Client: The target is a ketopantoate reductase C-terminal domain-containing protein from Pseudomonas: MTQDIAGSQRHPPSNFAKTPIDEMGLPPHLLNELQVQLDKIHTDATHEMLVHDLIYAKGLLRGLEVGKVLPTSQCLNLLELIENAYVNRDAQLRHGTV

The starting nanobody, numbered sequentially along its chain, is: QVQLVESGGGLVQAGGSLRLSCAASGFTSRHQQMWWYRQAPGKEREWVAAIFSVVDYPWYADSVKGRFTISRDNAKNTVYLQMNSLKPEDTAVYYCNVRVPRSVTDTDNYWGQGTQVTVSA

In silico complex, binder last:
């Protein structure tokens, strides 16, 4: 680093999509909403919560796709991020890493 | 016709290294998600690492982060998994998986036959 602050550092989990989604050129309101959904998936405490949040996030993406708010190719890029976040969190929950 | 061929598995002592390869052929879509999974005896198959074709950013399970590196050679349509500092708990059959989404709700899924990795104490 410095780290974020000289004496107190928090690191986001490396599999959380803090970097890739910022680079996709999304409209700011969509970026914010999608980041909120990824944050939920990253922090879910149970598999039941995680499945519900995955379905919600995919539903959001399907709406953007059907409504032609984003091109299908960009929705597929976002799907990659959401599914990777789900798989990573599911593995953490199965192996006891909160 | 889609084919996935894994190679590079074997027997290695703890602390050692192996490099797995997954050669993919017959794909026509540029939206390819390439994954490595593993399955130890009596356990469910679990995700290890992924690299996506468009968002060219590698992802790792926490249990392997810092020890394993996934990479891709687009010219050969081949994905690699470099496994360093291997532990006995890494012993498993390692599978290459390619996912090809056609829409948000429709995804084709392809699996290789697997390659055995055995890490002795």

Consultant: All structures and binding effects here are computational estimates, untested by experiment.

Client: Would S103K/T105S tighten or loosen the grip on the target?

Consultant: Neither, likely. The starting design has no dependable pose. With these CDR3 replacements, K103 only grazes the target's N88 and S105 finds no lasting partner, so the starting design stays.

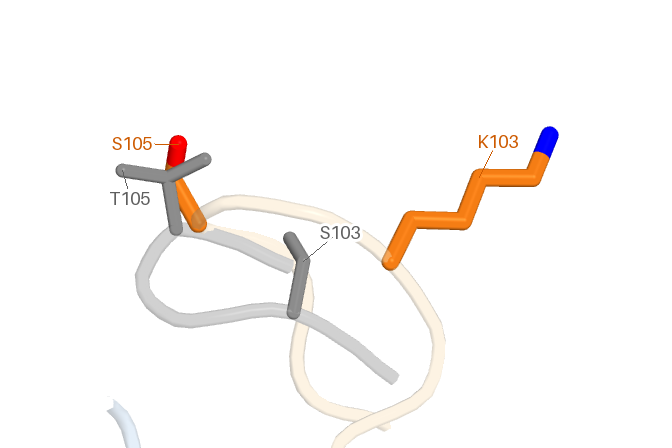
S103K/T105S, with the old binder overlaid on the new pose and no target residue in range; close-ups show old side chains gray, new ones orange and target residues blue. Only one of the repeated predictions is pictured each time, with dashes for its possible hydrogen bonds; a bond that most other predictions lack is treated as absent in the text.

Client: What happens to binding when the binder carries Q33Y/P101M?

Consultant: It probably deteriorates. CDR1 gains an aromatic ring and CDR3 loses a proline's rigidity, but the pose is uncertain before and after, so contacts cannot explain the decline.

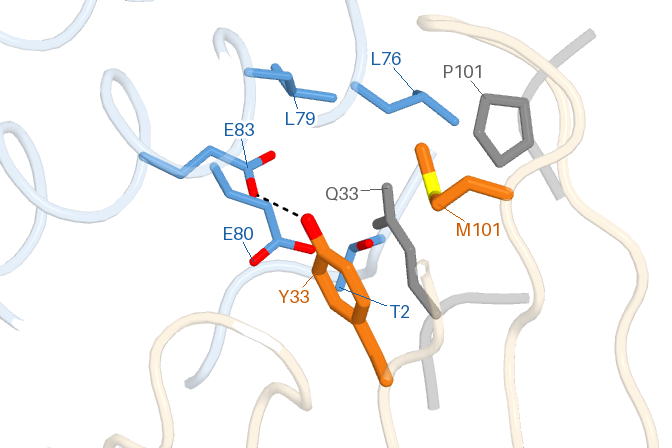
Q33Y/P101M, with target residues T2, L76, L79, E80 and E83.

Client: How's binding affected by R30Y/T105D?

Consultant: It isn't, really, in the prediction. Removing a positive charge from CDR1 and adding a negative one to CDR3 leaves the binder's placement unresolved. Neither replacement is kept.

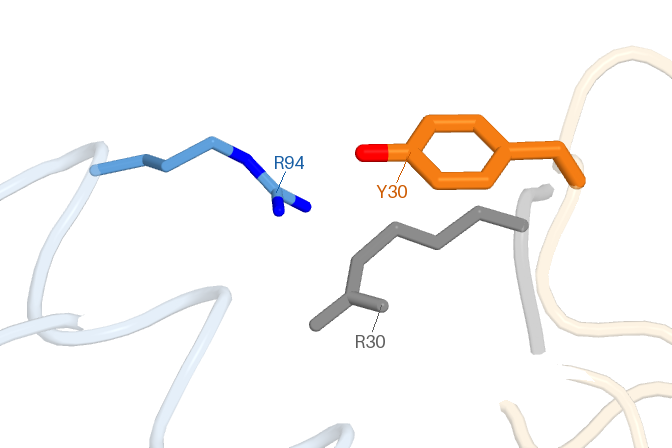
R30Y near the target's R94, with the old binder overlaid on the new pose.

Client: Is the R99Q/R102Q variant a poorer binder than the best design so far?

Consultant: Yes, it is predicted to be poorer. Both replacements neutralize CDR3 arginines. The lost charge might matter, but without a reliable pose I cannot point to a broken interaction.

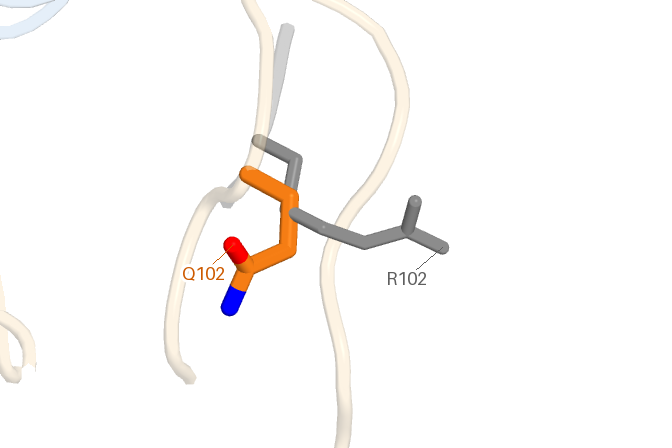
R102Q, with the old binder overlaid on the new pose and no target residue close enough to draw.

Client: Does Y57L/P101E impair binding?

Consultant: Yes, modeled binding is impaired. CDR2 loses an aromatic ring while CDR3 trades proline for an acid. The pose remains unsettled, and either could be responsible.

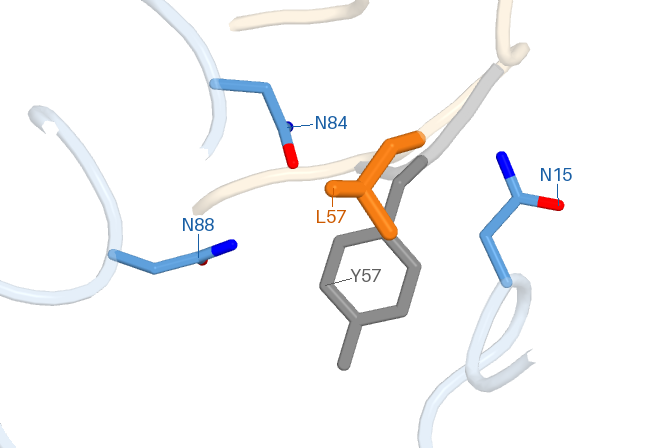
Y57L with target residues N15, N84 and N88, the old binder overlaid on the new pose.

Client: Does Q33N/W59I make this a better binder?

Consultant: No, it is expected to be a worse one. Both side chains shrink, one in CDR1 and one in CDR2, and there are no trustworthy contacts to explain the result.

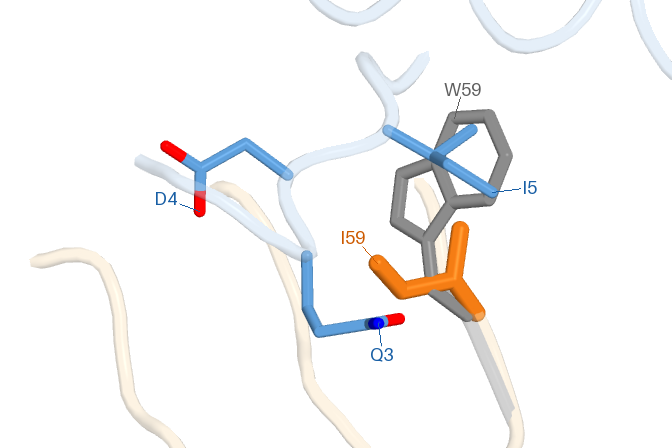
W59I with target residues Q3, D4 and I5, the old binder overlaid on the new pose.

Client: Would F52D/S103D tighten or loosen the grip?

Consultant: Loosen it, the prediction says. Acids enter CDR2 and CDR3, one displacing a hydrophobic ring. Burying a carboxylate is costly, but with no settled pose that explanation is only a guess.

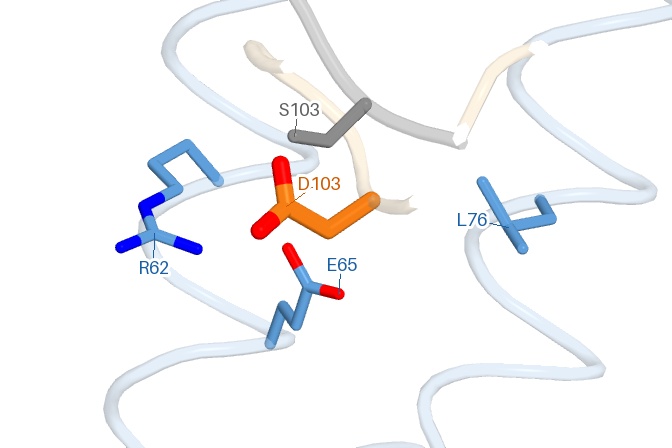
S103D with target residues R62, E65 and L76, the old binder overlaid on the new pose.

Client: What happens with S103R/V104R?

Consultant: Binding probably stays level. The extra positive charge in CDR3 yields no convincing pose, and the starting design is still the best design so far.

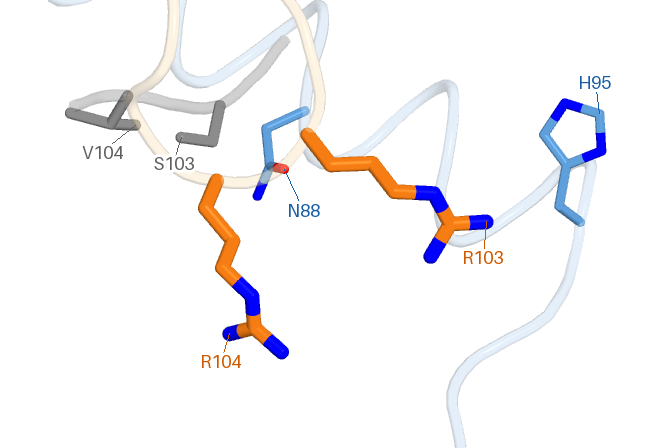
S103R/V104R with target residues N88 and H95, the old binder overlaid on the new pose.

Client: How's binding affected by W35Y?

Consultant: Positively, according to the model. Where the binder had no clear placement, Y35 in CDR1 now rests against V87 on a target helix. The smaller ring may fit more easily while still covering that hydrophobic side chain. W35Y is carried forward.

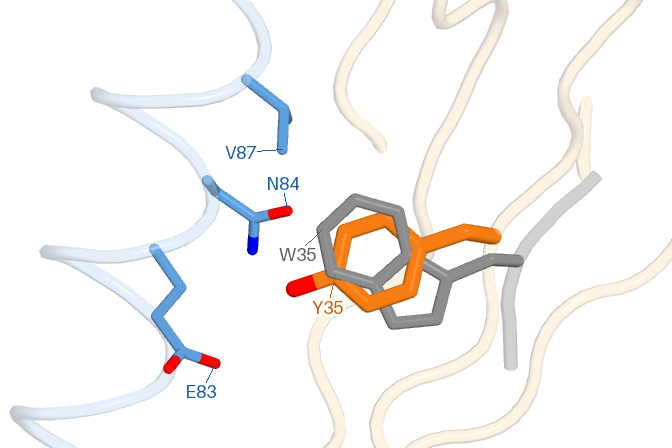
W35Y, with target residues E83, N84 and V87.

Client: Is the Q33M/Y57F variant poorer than the best design so far?

Consultant: No, it is predicted to be far better. Q33 lay against the target's E80, whereas M33 reaches both E80 and E83. F57 keeps the contact Y57 had with the target's P20, and the binder's Y35 gains a hydrogen bond to N84. Methionine may suit the glutamates' nonpolar stems, and phenylalanine has no hydroxyl to bury, but their contributions cannot be separated. Both are kept.

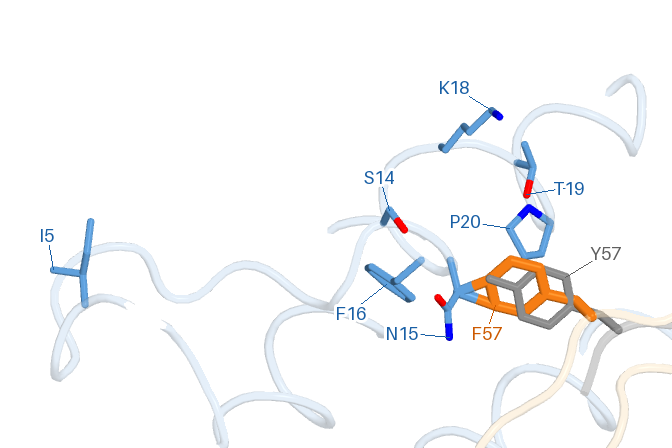
Y57F, with target residues including N15, F16, K18, T19 and P20.

Client: Does D56R/P58A impair binding?

Consultant: Yes, the predicted binding is weaker. Neither CDR2 position touches the target consistently, before or after, so contacts don't account for it. Reversing a charge or freeing the backbone could disturb the loop around F57. The pair is dropped.

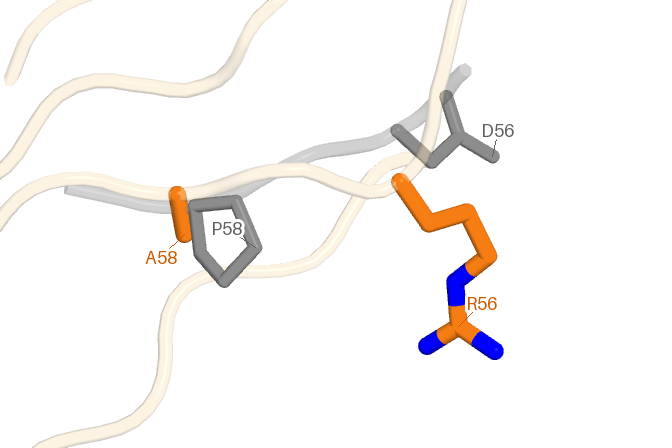
D56R/P58A, with no target residue close enough to draw.

Client: Does Y35W make this a better binder?

Consultant: No, a far worse one in the prediction. Y35 hydrogen-bonded to the target's N84 and sat against V87, while W35 only brushes them. The binder's M33 also loses E83, and its F52 loses P20. The larger ring seems to fit this arrangement badly, so Y35 stays.

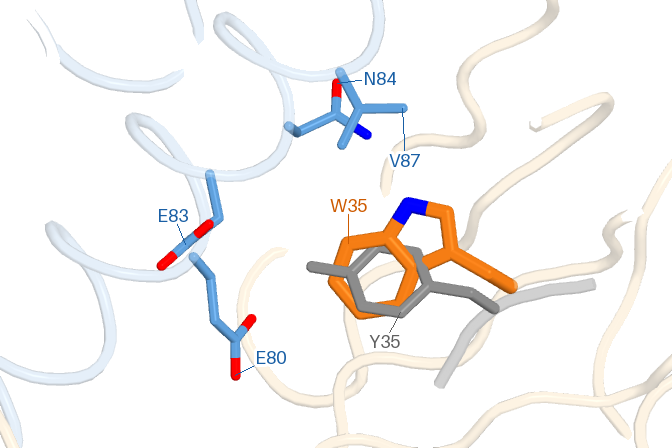
Y35W, with target residues E80, E83, N84 and V87.

Client: Would Y35W/W59L tighten or loosen the grip?

Consultant: Tighten it, as modeled, and the pose shifts. W35 gives up tyrosine's hydrogen bond to N84 but sits against V87. In CDR2, W59 covered the target's N84, A85 and N88, while L59 covers N84, V87 and N88. The binder's H31 gains contact with E80, and its F52 with E83 and N84. Meanwhile its E44 loses a salt bridge to R94, and its W47 leaves N88 and A91.

Since Y35W alone is predicted to be harmful, W59L is what makes the difference. I infer that the smaller leucine lets the binder settle along the helix in a way that accommodates W35. This becomes the best design so far.

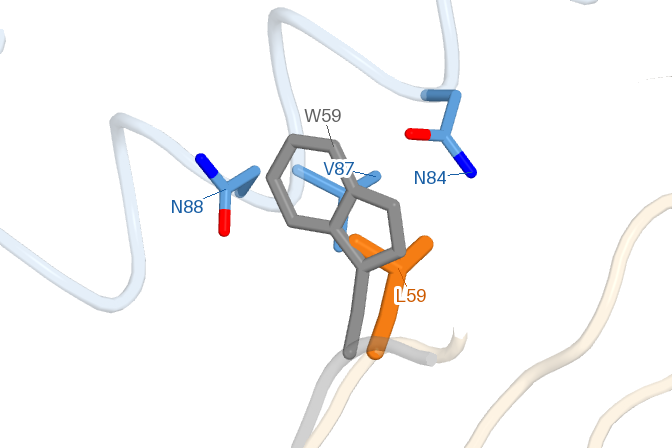
W59L with target residues N84, V87 and N88, the old binder overlaid on the new pose.

Client: What happens when the binder carries M33R/L59W?

Consultant: Binding probably deteriorates sharply, and the pose is different. M33 simply leaned on the target's E80, whereas R33 forms salt bridges with E80 and E83 and a hydrogen bond to N84. However, position 59 abandons N84, V87 and N88, with tryptophan landing on L61, R62, E65, L76 and L79. Attractive salt bridges evidently don't guarantee a better interface. Restoring W59 alongside W35 may be the trouble, though arginine's own effect isn't isolated. Neither is kept.

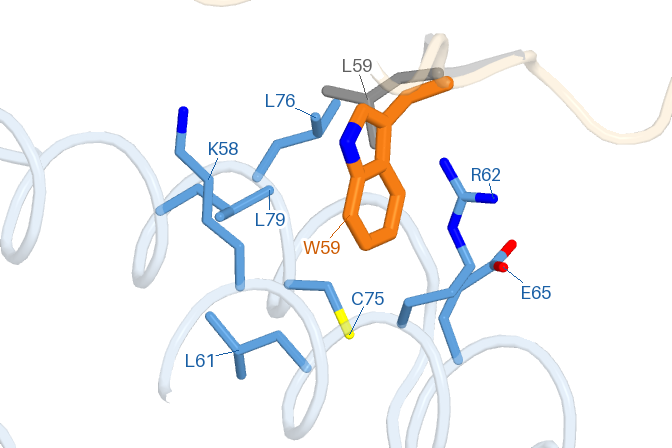
L59W with target residues including L61, R62, E65, L76 and L79, the old binder overlaid on the new pose.

Client: How's binding affected by R30K/V54L?

Consultant: Hardly at all, by the estimate. R30 in CDR1 hydrogen-bonds to the target's N77, while K30 only skims N77 and E80. In CDR2, L54 keeps valine's contacts with N77 and E80, including the backbone hydrogen bond to E80, which needs no particular side chain. The binder's F57 loses touch with H11. These losses seem tolerable, but the variant is not adopted.

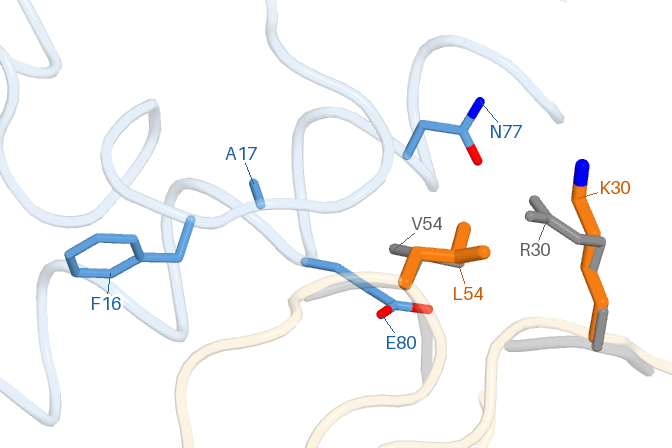
R30K/V54L, with target residues F16, A17, N77 and E80.

Client: Is the S53T/T105F variant poorer than the best design so far?

Consultant: No, it is predicted to be equivalent. T53 retains serine's backbone hydrogen bond to the target's E80 but loses the side-chain one. T105 touched the target's R62, and the larger F105 reaches K58 too. The changes may offset each other or both be minor, and neither is carried forward.

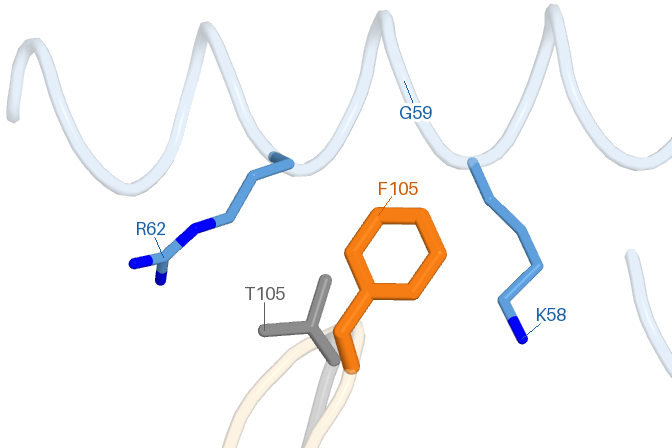
T105F, with target residues K58, G59 and R62.

Client: Which design is best overall?

Consultant: The one carrying Q33M/Y57F/W59L, with position 35 back at its original tryptophan. It is predicted to bind far better than the starting design, with a confidently modeled interface. Its sequence is: QVQLVESGGGLVQAGGSLRLSCAASGFTSRHQMMWWYRQAPGKEREWVAAIFSVVDFPLYADSVKGRFTISRDNAKNTVYLQMNSLKPEDTAVYYCNVRVPRSVTDTDNYWGQGTQVTVSA

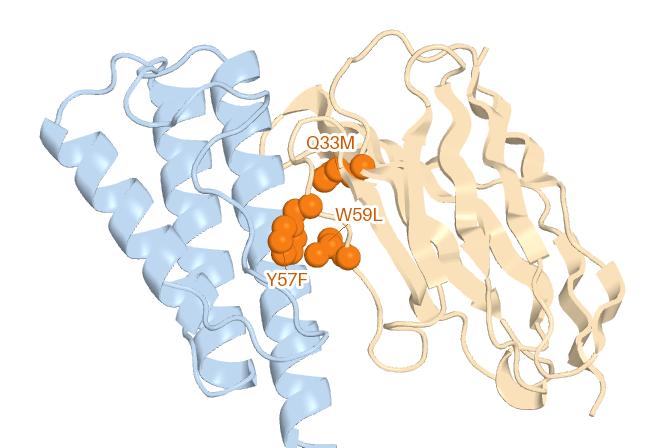
The whole final complex, with the target pale blue, the binder pale orange and side chains that differ from the start as orange spheres.

Client: What does this target want from a binder?

Consultant: The predictions favor mostly nonpolar side chains laid along the target's helix from N77 to N88, supported by hydrogen bonds. The binder's M33 and F52 meet E80, with F52 extending to E83 and N84. Its W35, W47 and L59 gather around V87. Its F57 lies against N88 and the target's H11, P12 and P13 loop, and bonds to N84 through its backbone. Methionine at 33 and phenylalanine at 57 are favored as a pair.

The binder's S53 and V54 hold E80 through backbone hydrogen bonds, and V55 packs alongside. Its R30 and H31 hydrogen-bond to N77, and D62 to H95. In CDR3, P101 covers the target's L76 and L79, while V104 sits among K58, L61, R62 and E65. Conservative replacements at 30, 53 and 54, and a ring at 105, appear tolerated in the pairs tried, without predicted gain.

Above all, the predictions favor choosing positions 35 and 59 together: tryptophan with leucine does best, followed by tyrosine with tryptophan. They argue against tryptophan at both, against replacing D56 and P58 together just because they make no steady contact, and against pursuing salt bridges to E80 and E83 at the expense of the overall fit.